# Fitting a minibinder to a flavin reductase-like protein

The surface this binder covers is a patchwork: two tryptophans sit in loops, with charged side chains from helices, strands and other loops around them. It belongs to a flavin reductase-like domain-containing protein from *Kandleria vitulina*. The 65-residue minibinder meets it mainly through its second and fourth helices.

Target sequence: MENLNMDVFTCFSKDWALVTCGEKEDYNTMLIGWGGLGTMWAKPSCTIYIRDSRYTKEYLDKNEYFTVSFFPKGHEKDLGYLGRVSGRDEDKIAHTSLTPMSVNHGMSFKEAKLTLVCKTMYKQRMELSQLSEDMQERFYKDGDLHNMYIAEVVEVIQ

Starting binder: MFEELKSILKNHPEDAMYVQQLAMRSEELSKEEKKEIFAEIAKLSGGFSSDQKDHLSDGEELVSR

Predicted structure:
């Protein structure tokens, strides 16, 4: 496993990432701004949080693998676009300057500075009763809960 | 950059996430300029889904180390 040099508090929230799941002929991607990198079950791990409403969740629930890709400066418009639209990603990606690229167990993009190939170890839909009332009201009033996916990082592509 | 970002928000509010990331990552904008941009984005938030709001600051920068 290669060394990662990342600000753990801002790598998702300031720099964002794309979560991509599926294979060349049938994949979906979405923007994420929340996540975690660390260690779980004695493995290097990546954790993502995906709302019930996201189309990518359908892919995540039927596939063992997903990728998380990070981008250098200059892709803010493309990432912002991907964050405001929904639907099949081949349609969305055609409206960006990003170039799809096959990797082991999935898809990423040639423009990514870092791709984590992830194998899901555990998934859990969040339980509202475990959140304070303020958090429920602020983030989940519409009932669109996040689902947590804890995954092993099996490959790092730089 | 400040006036350009305000113009984008006025003329193309659908690009709020783009403006958000440019402002968050800018070294050219002052703290006060960023705060004004984030406040303008917050005025638009009624038109965003919960998922889109996850990517937008509530008017404050994230805590740095």

Nothing here is measured in a lab; both the structures and the effects of mutations are computed predictions. Each design is made from, and compared with, the best one so far, called the working design.

## Around the target's Trp16

The first mutation is H55L, in helix 4, where the binder's histidine rests against the target's Trp16, Leu31 and Ile32. The predicted effect on binding is positive, and this becomes the working design. Leucine touches the same three residues, and probably suits their nonpolar character better than a polar ring does.

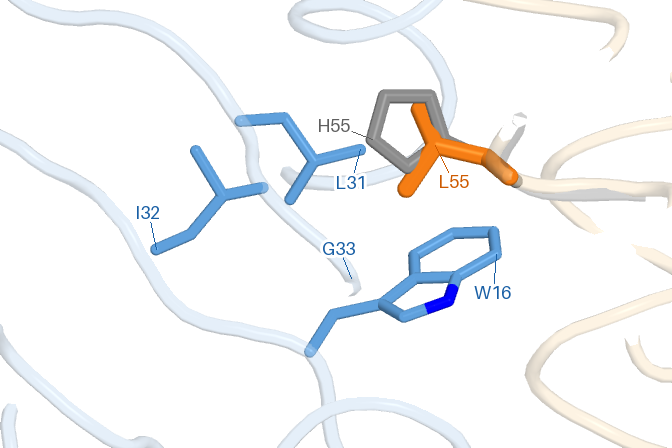
H55L beside target Trp16, Leu31 and Ile32, with the old side chain gray, the new one orange and target residues blue. The close-ups each come from a single predicted structure, whose polar contacts are dashed; some don't hold up in repeat predictions, and the text doesn't count them.

Next come Q21H and S50N. In helix 2, Gln21 touches target Trp16 and Glu76 and hydrogen-bonds to the target backbone at Asp15; in helix 4, Ser50 meets target Arg51 and bonds to Asp142. The pair is predicted to make the binder bind better, and both are kept. His21 adds target Leu79 and a bond to the Lys14 backbone, while Asn50 adds a bond to target Asp144. Either could explain the gain.

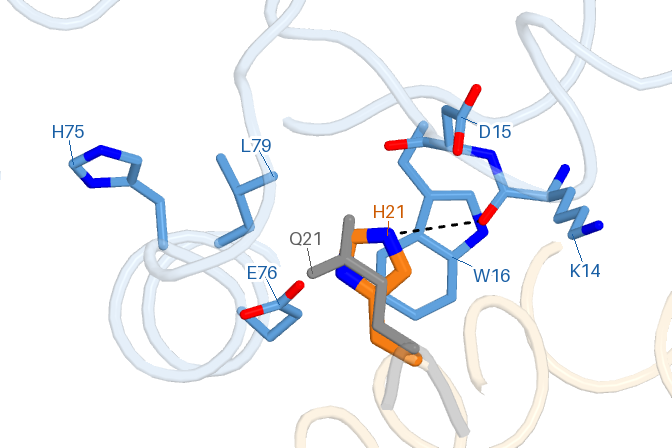
Q21H among target Lys14, Asp15, Trp16, Glu76 and Leu79.

## Along the two contact helices

Q52M, D58A and L62G all fall in helix 4. Gln52 grazes target Gly83 and Arg84, Asp58 touches target Ser13 and hydrogen-bonds to Trp34, and Leu62 leans on target Lys14. This variant's modelled grip is looser than before, so it is dropped. Met52 settles against Arg84, but Ala58 cannot make the hydrogen bond and Gly62 loses steady contact. Those losses may outweigh the addition.

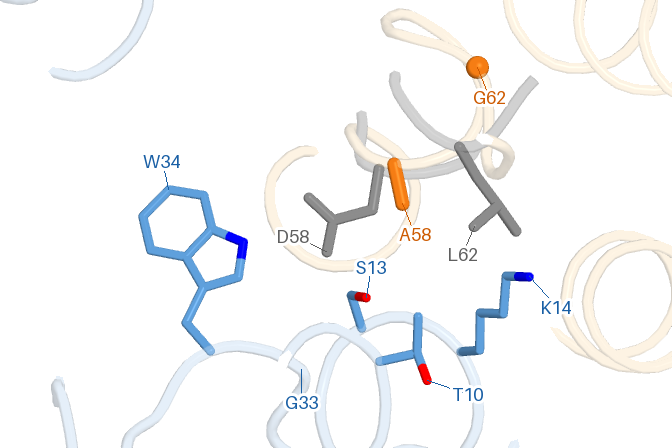
D58A and L62G with target Ser13, Lys14 and Trp34.

Y18Q and D54V alter both helices. Tyr18 lies against target Glu76 and Lys77, while Asp54 touches target Trp34, forms a salt bridge with Arg51 and hydrogen-bonds to His146. In the prediction, this binder falls far short of the working design. It cannot be placed reliably on the target, so its new contacts are unknown. Losing the aromatic surface, the charge pair or both could be responsible.

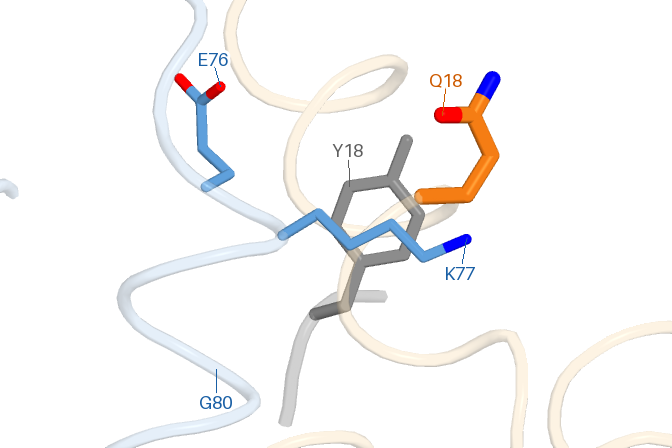
Y18Q laid onto the earlier design's pose, near target Glu76, Lys77 and Gly80.

M24T shortens a helix 2 side chain that rests on target Lys14. The computed effect on binding is negative, and methionine stays. Thr24 hydrogen-bonds to the Lys14 backbone, but the binder's His21 loses its own bond there. The mutation seems to trade one bond for another while giving up methionine's nonpolar contact.

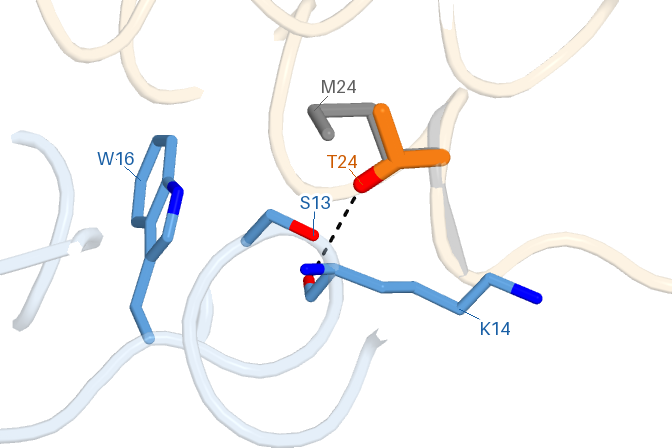
M24T beside target Ser13, Lys14 and Trp16.

S57F puts a large ring in helix 4, where serine only brushes target Trp34, Arg138 and Phe139. It is expected to make the binder bind worse, and is not kept. The ring finds no lasting partner, and the binder's Leu62 leaves target Lys14, though the contacts offer no clear cause.

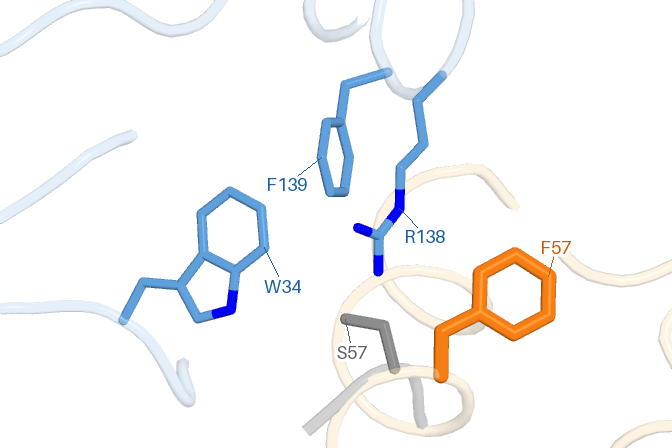
S57F near target Trp34, Arg138 and Phe139.

## The loop by the target's Arg84, and helix 2

E14D shortens a binder loop residue that touches target Arg84 and makes a backbone hydrogen bond to it. The predicted grip is no tighter or looser, so Glu14 stays. Aspartate preserves both contacts and the negative charge, which probably explains the tie.

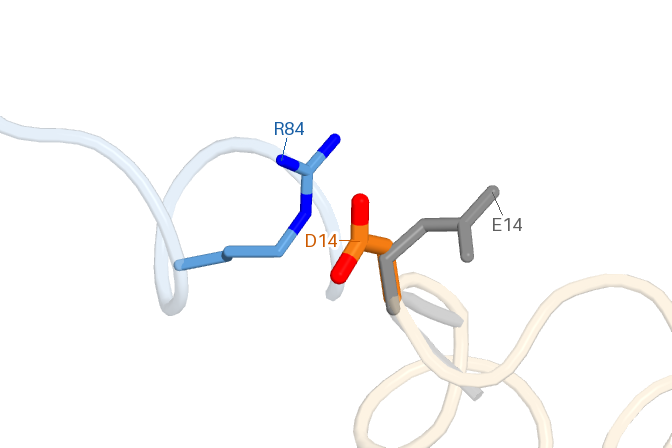
E14D next to target Arg84.

D15E, Q20L and E60L arrive together. In the binder, loop residue Asp15 skims target Arg84, Gln20 in helix 2 touches target Trp16, and Glu60 in helix 4 has no regular partner on the target. As modelled, this binder outperforms the working design, and all three mutations carry forward.

Leu20 gives Trp16 a nonpolar neighbor, Glu15 remains peripheral and Leu60 stays off the interface. The binder's Ser57 also now meets target Phe139. Leu20 is a plausible contributor, but its effect is not isolated.

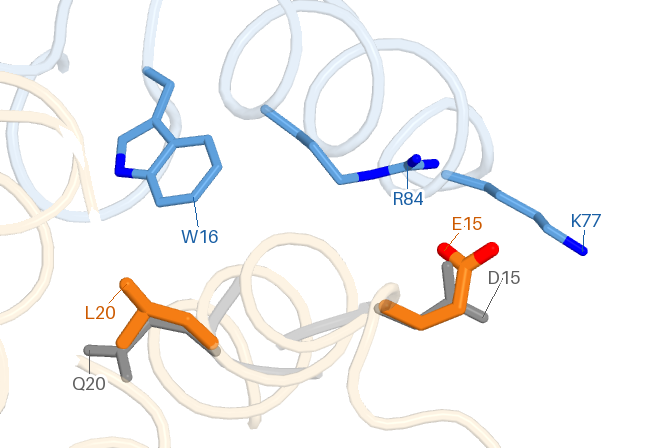
Q20L and D15E with target Trp16, Lys77 and Arg84.

E14D returns in this new background, where Glu14 holds target Arg84 through the backbone hydrogen bond alone. The predicted effect is neutral, and the working design stands. The bond survives, apparently indifferent to the length of the acidic side chain.

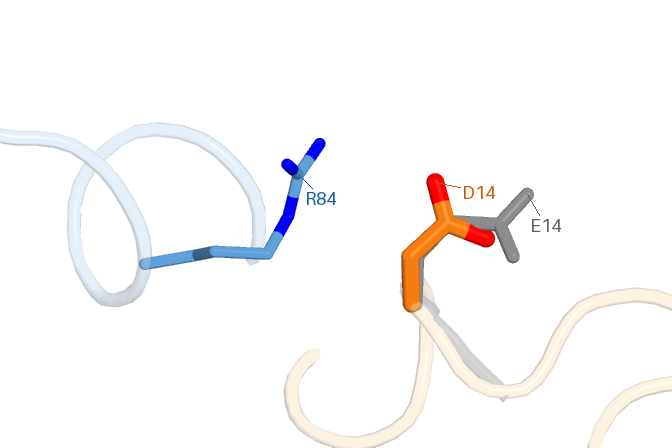
E14D and target Arg84.

H21L and N50S revisit an earlier pair. His21 bonds to the target backbone at Lys14 and Asp15 and touches Asp15, Trp16, Glu76 and Leu79; Asn50 bonds to target Asp142 and Asp144. The binder is predicted to bind no differently, and neither mutation is kept. Leu21 has the same neighbors without the hydrogen bonds, and Ser50 loses Asp144. Nonpolar contact may compensate, as may a new bond from the binder's Arg25 to the backbone of target Asp15.

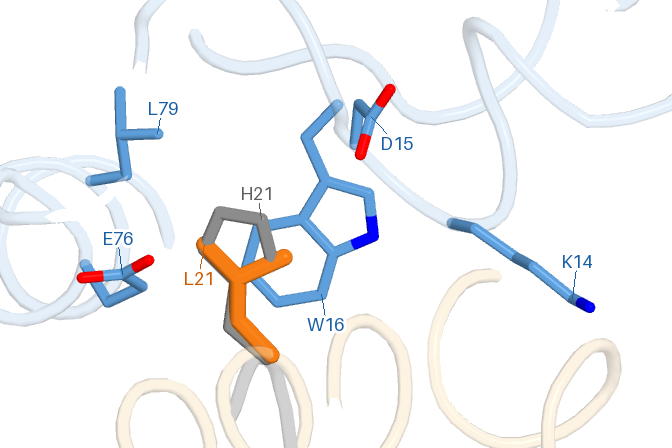
H21L among target Lys14, Asp15, Trp16, Glu76 and Leu79.

E14L makes the loop residue bonded to target Arg84 nonpolar. The computed grip is looser than before, so glutamate remains. The backbone bond persists and cannot explain the drop. Since aspartate is tolerated, a negative charge near Arg84 may help, although no salt bridge appears there.

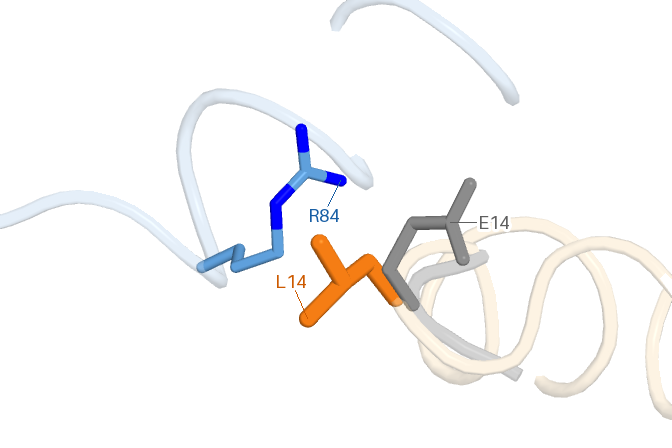
E14L beside target Arg84.

## Between the target's Glu76 and Trp34

L22K, S57I and D58N span both helices. Leu22 touches target Glu76, Ser57 touches target Phe139, and Asp58 meets target Ser13 and hydrogen-bonds to Trp34. In the prediction, this binder performs like the working design, which is retained. All three new residues keep those partners, and Asn58 adds bonds to the target backbone at Ser13 and Gly33. Losses elsewhere, including the bond from binder Asp54 to target His146, may cancel any benefit.

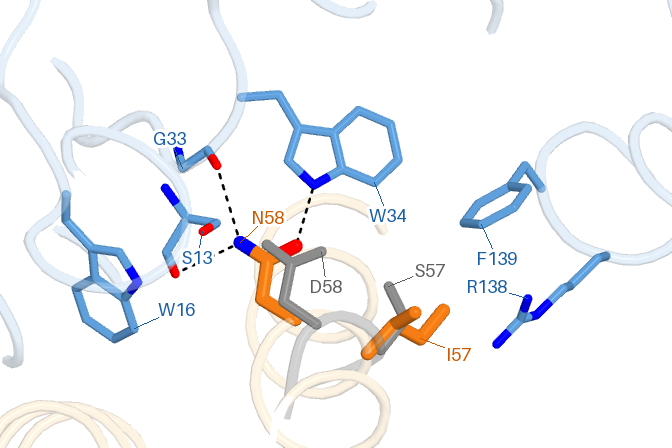
D58N and S57I with target Ser13, Gly33, Trp34 and Phe139.

L20Q, H21F and R25V all sit in helix 2. Leu20 and His21 both touch target Trp16, with His21 also bonding to the nearby backbone. Arg25 forms salt bridges with target Asp15 and Glu76 and bonds to the Phe71 backbone. The predicted effect on binding is strongly negative, and the design is discarded.

Gln20 still reaches Trp16, Phe21 keeps its neighbors but not its hydrogen bonds, and Val25 hardly reaches the target. Because Leu21 shed the same bonds in a design that held level, the lost salt bridges are the leading suspect, though all three mutations may contribute.

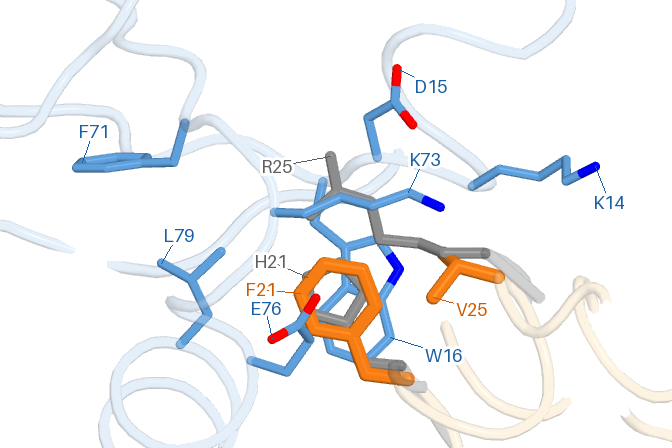
H21F and R25V with target Asp15, Trp16, Phe71, Lys73 and Glu76.

L20I changes the branching of the binder side chain lying on target Trp16. It is expected to make no real difference to binding, and leucine stays. Isoleucine touches the same tryptophan, suggesting that either nonpolar shape will serve.

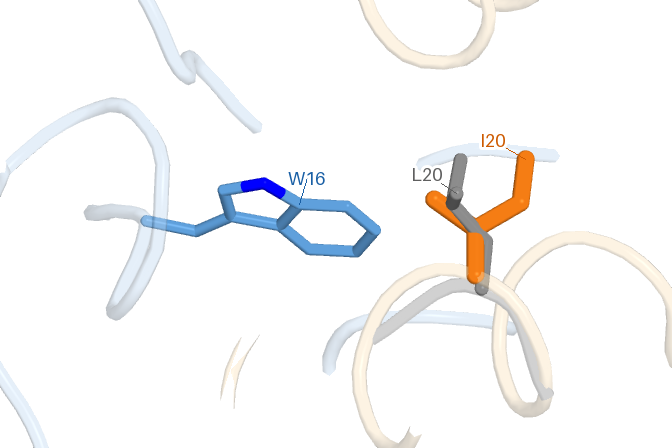
L20I against target Trp16.

E15D restores the binder's original loop residue, where Glu15 has only glancing contact with target Lys77 and Arg84. The modelled grip is about the same, so Glu15 is retained. Aspartate just brushes Lys77. This suggests that D15E contributed little to the earlier gain it shared with Q20L and E60L.

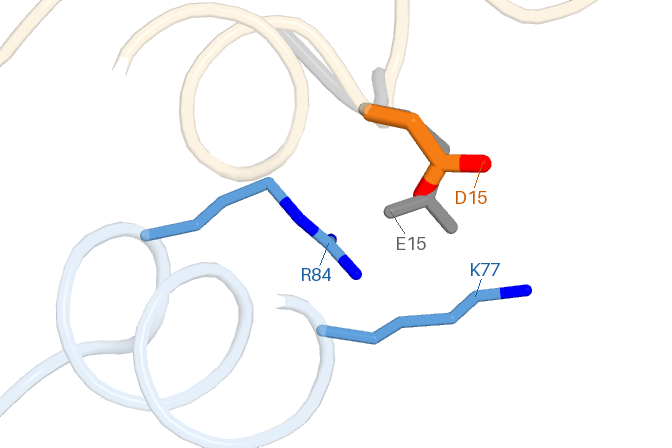
E15D near target Lys77 and Arg84.

L55F, S57F and D58N reshape helix 4, where Leu55 touches target Trp16, Ser57 touches target Phe139, and Asp58 meets target Ser13 and Trp34. The computed result matches the working design, and none is adopted. Phe55 spreads across target Trp16, Leu31, Ile32 and Gly33, Phe57 meets Phe139, and Asn58 again adds backbone bonds. The contacts do not explain the tie, though S57F, unfavorable alone in an earlier background, might mask a gain.

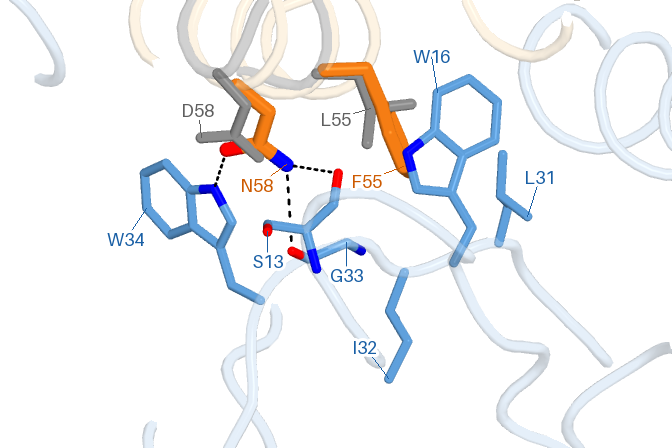
D58N and L55F with target Ser13, Trp16, Leu31, Ile32, Gly33 and Trp34.

L20E, H21N and L22N replace consecutive helix 2 residues. Leu20 rests on target Trp16, His21 sits among target Asp15, Trp16, Glu76 and Leu79, and Leu22 adjoins Glu76. The predicted effect is strongly negative, leaving the working design unchanged. Glu20 and Asn22 make only faint contact, while Asn21 keeps the bond to target Lys14 but loses Asp15 and Leu79. These polar side chains probably cover the patch poorly, and two asparagines may also weaken the helix.

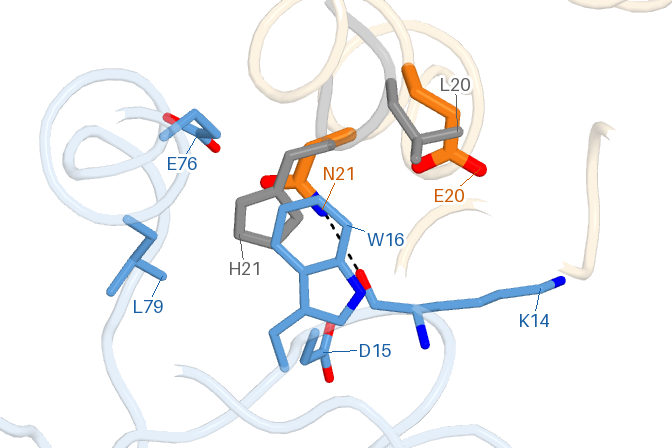
H21N and L20E with target Lys14, Asp15, Trp16, Glu76 and Leu79.

## The whole interface

The best design overall carries D15E, Q20L, Q21H, S50N, H55L and E60L. It is predicted to bind far better than the starting binder, and its interface is modelled with confidence.

Final binder: MFEELKSILKNHPEEAMYVLHLAMRSEELSKEEKKEIFAEIAKLSGGFSNDQKDLLSDGLELVSR

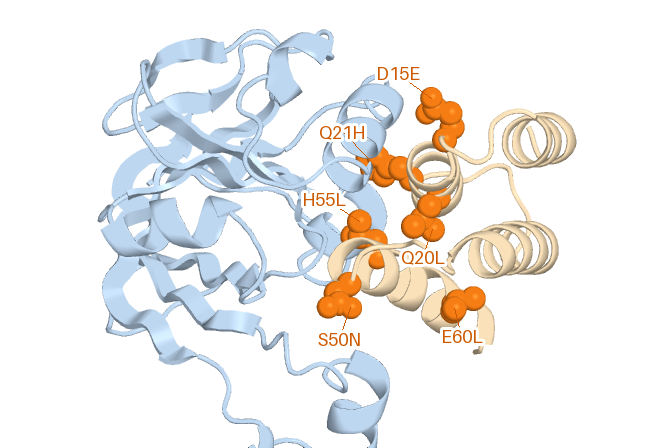
The final complex, with the target pale blue, the binder pale orange and side chains that differ from the start as orange spheres.

The predictions favor nonpolar cover for the target's Trp16, with leucine at binder position 55 and leucine or isoleucine at 20, alongside Met17. Histidine fits position 21, where leucine also appears tolerable, and methionine is preferred to threonine at 24, against target Lys14.

Around that center, they favor complementary charges and hydrogen bonds. Binder Arg25 pairs with target Asp15 and Glu76, and binder Asp51 and Asp54 pair with target Arg51. Position 14 prefers an acid near target Arg84, position 50 takes asparagine or serine toward target Asp142, and position 58 takes aspartate or asparagine toward target Trp34.

The changes to avoid most are those with the largest predicted losses: replacing the binder's Tyr18 and Asp54 together, removing Arg25 along with Leu20 and His21, or putting glutamate and asparagines across positions 20 to 22. Each of these warnings applies to the group, since none of those designs isolates a single residue.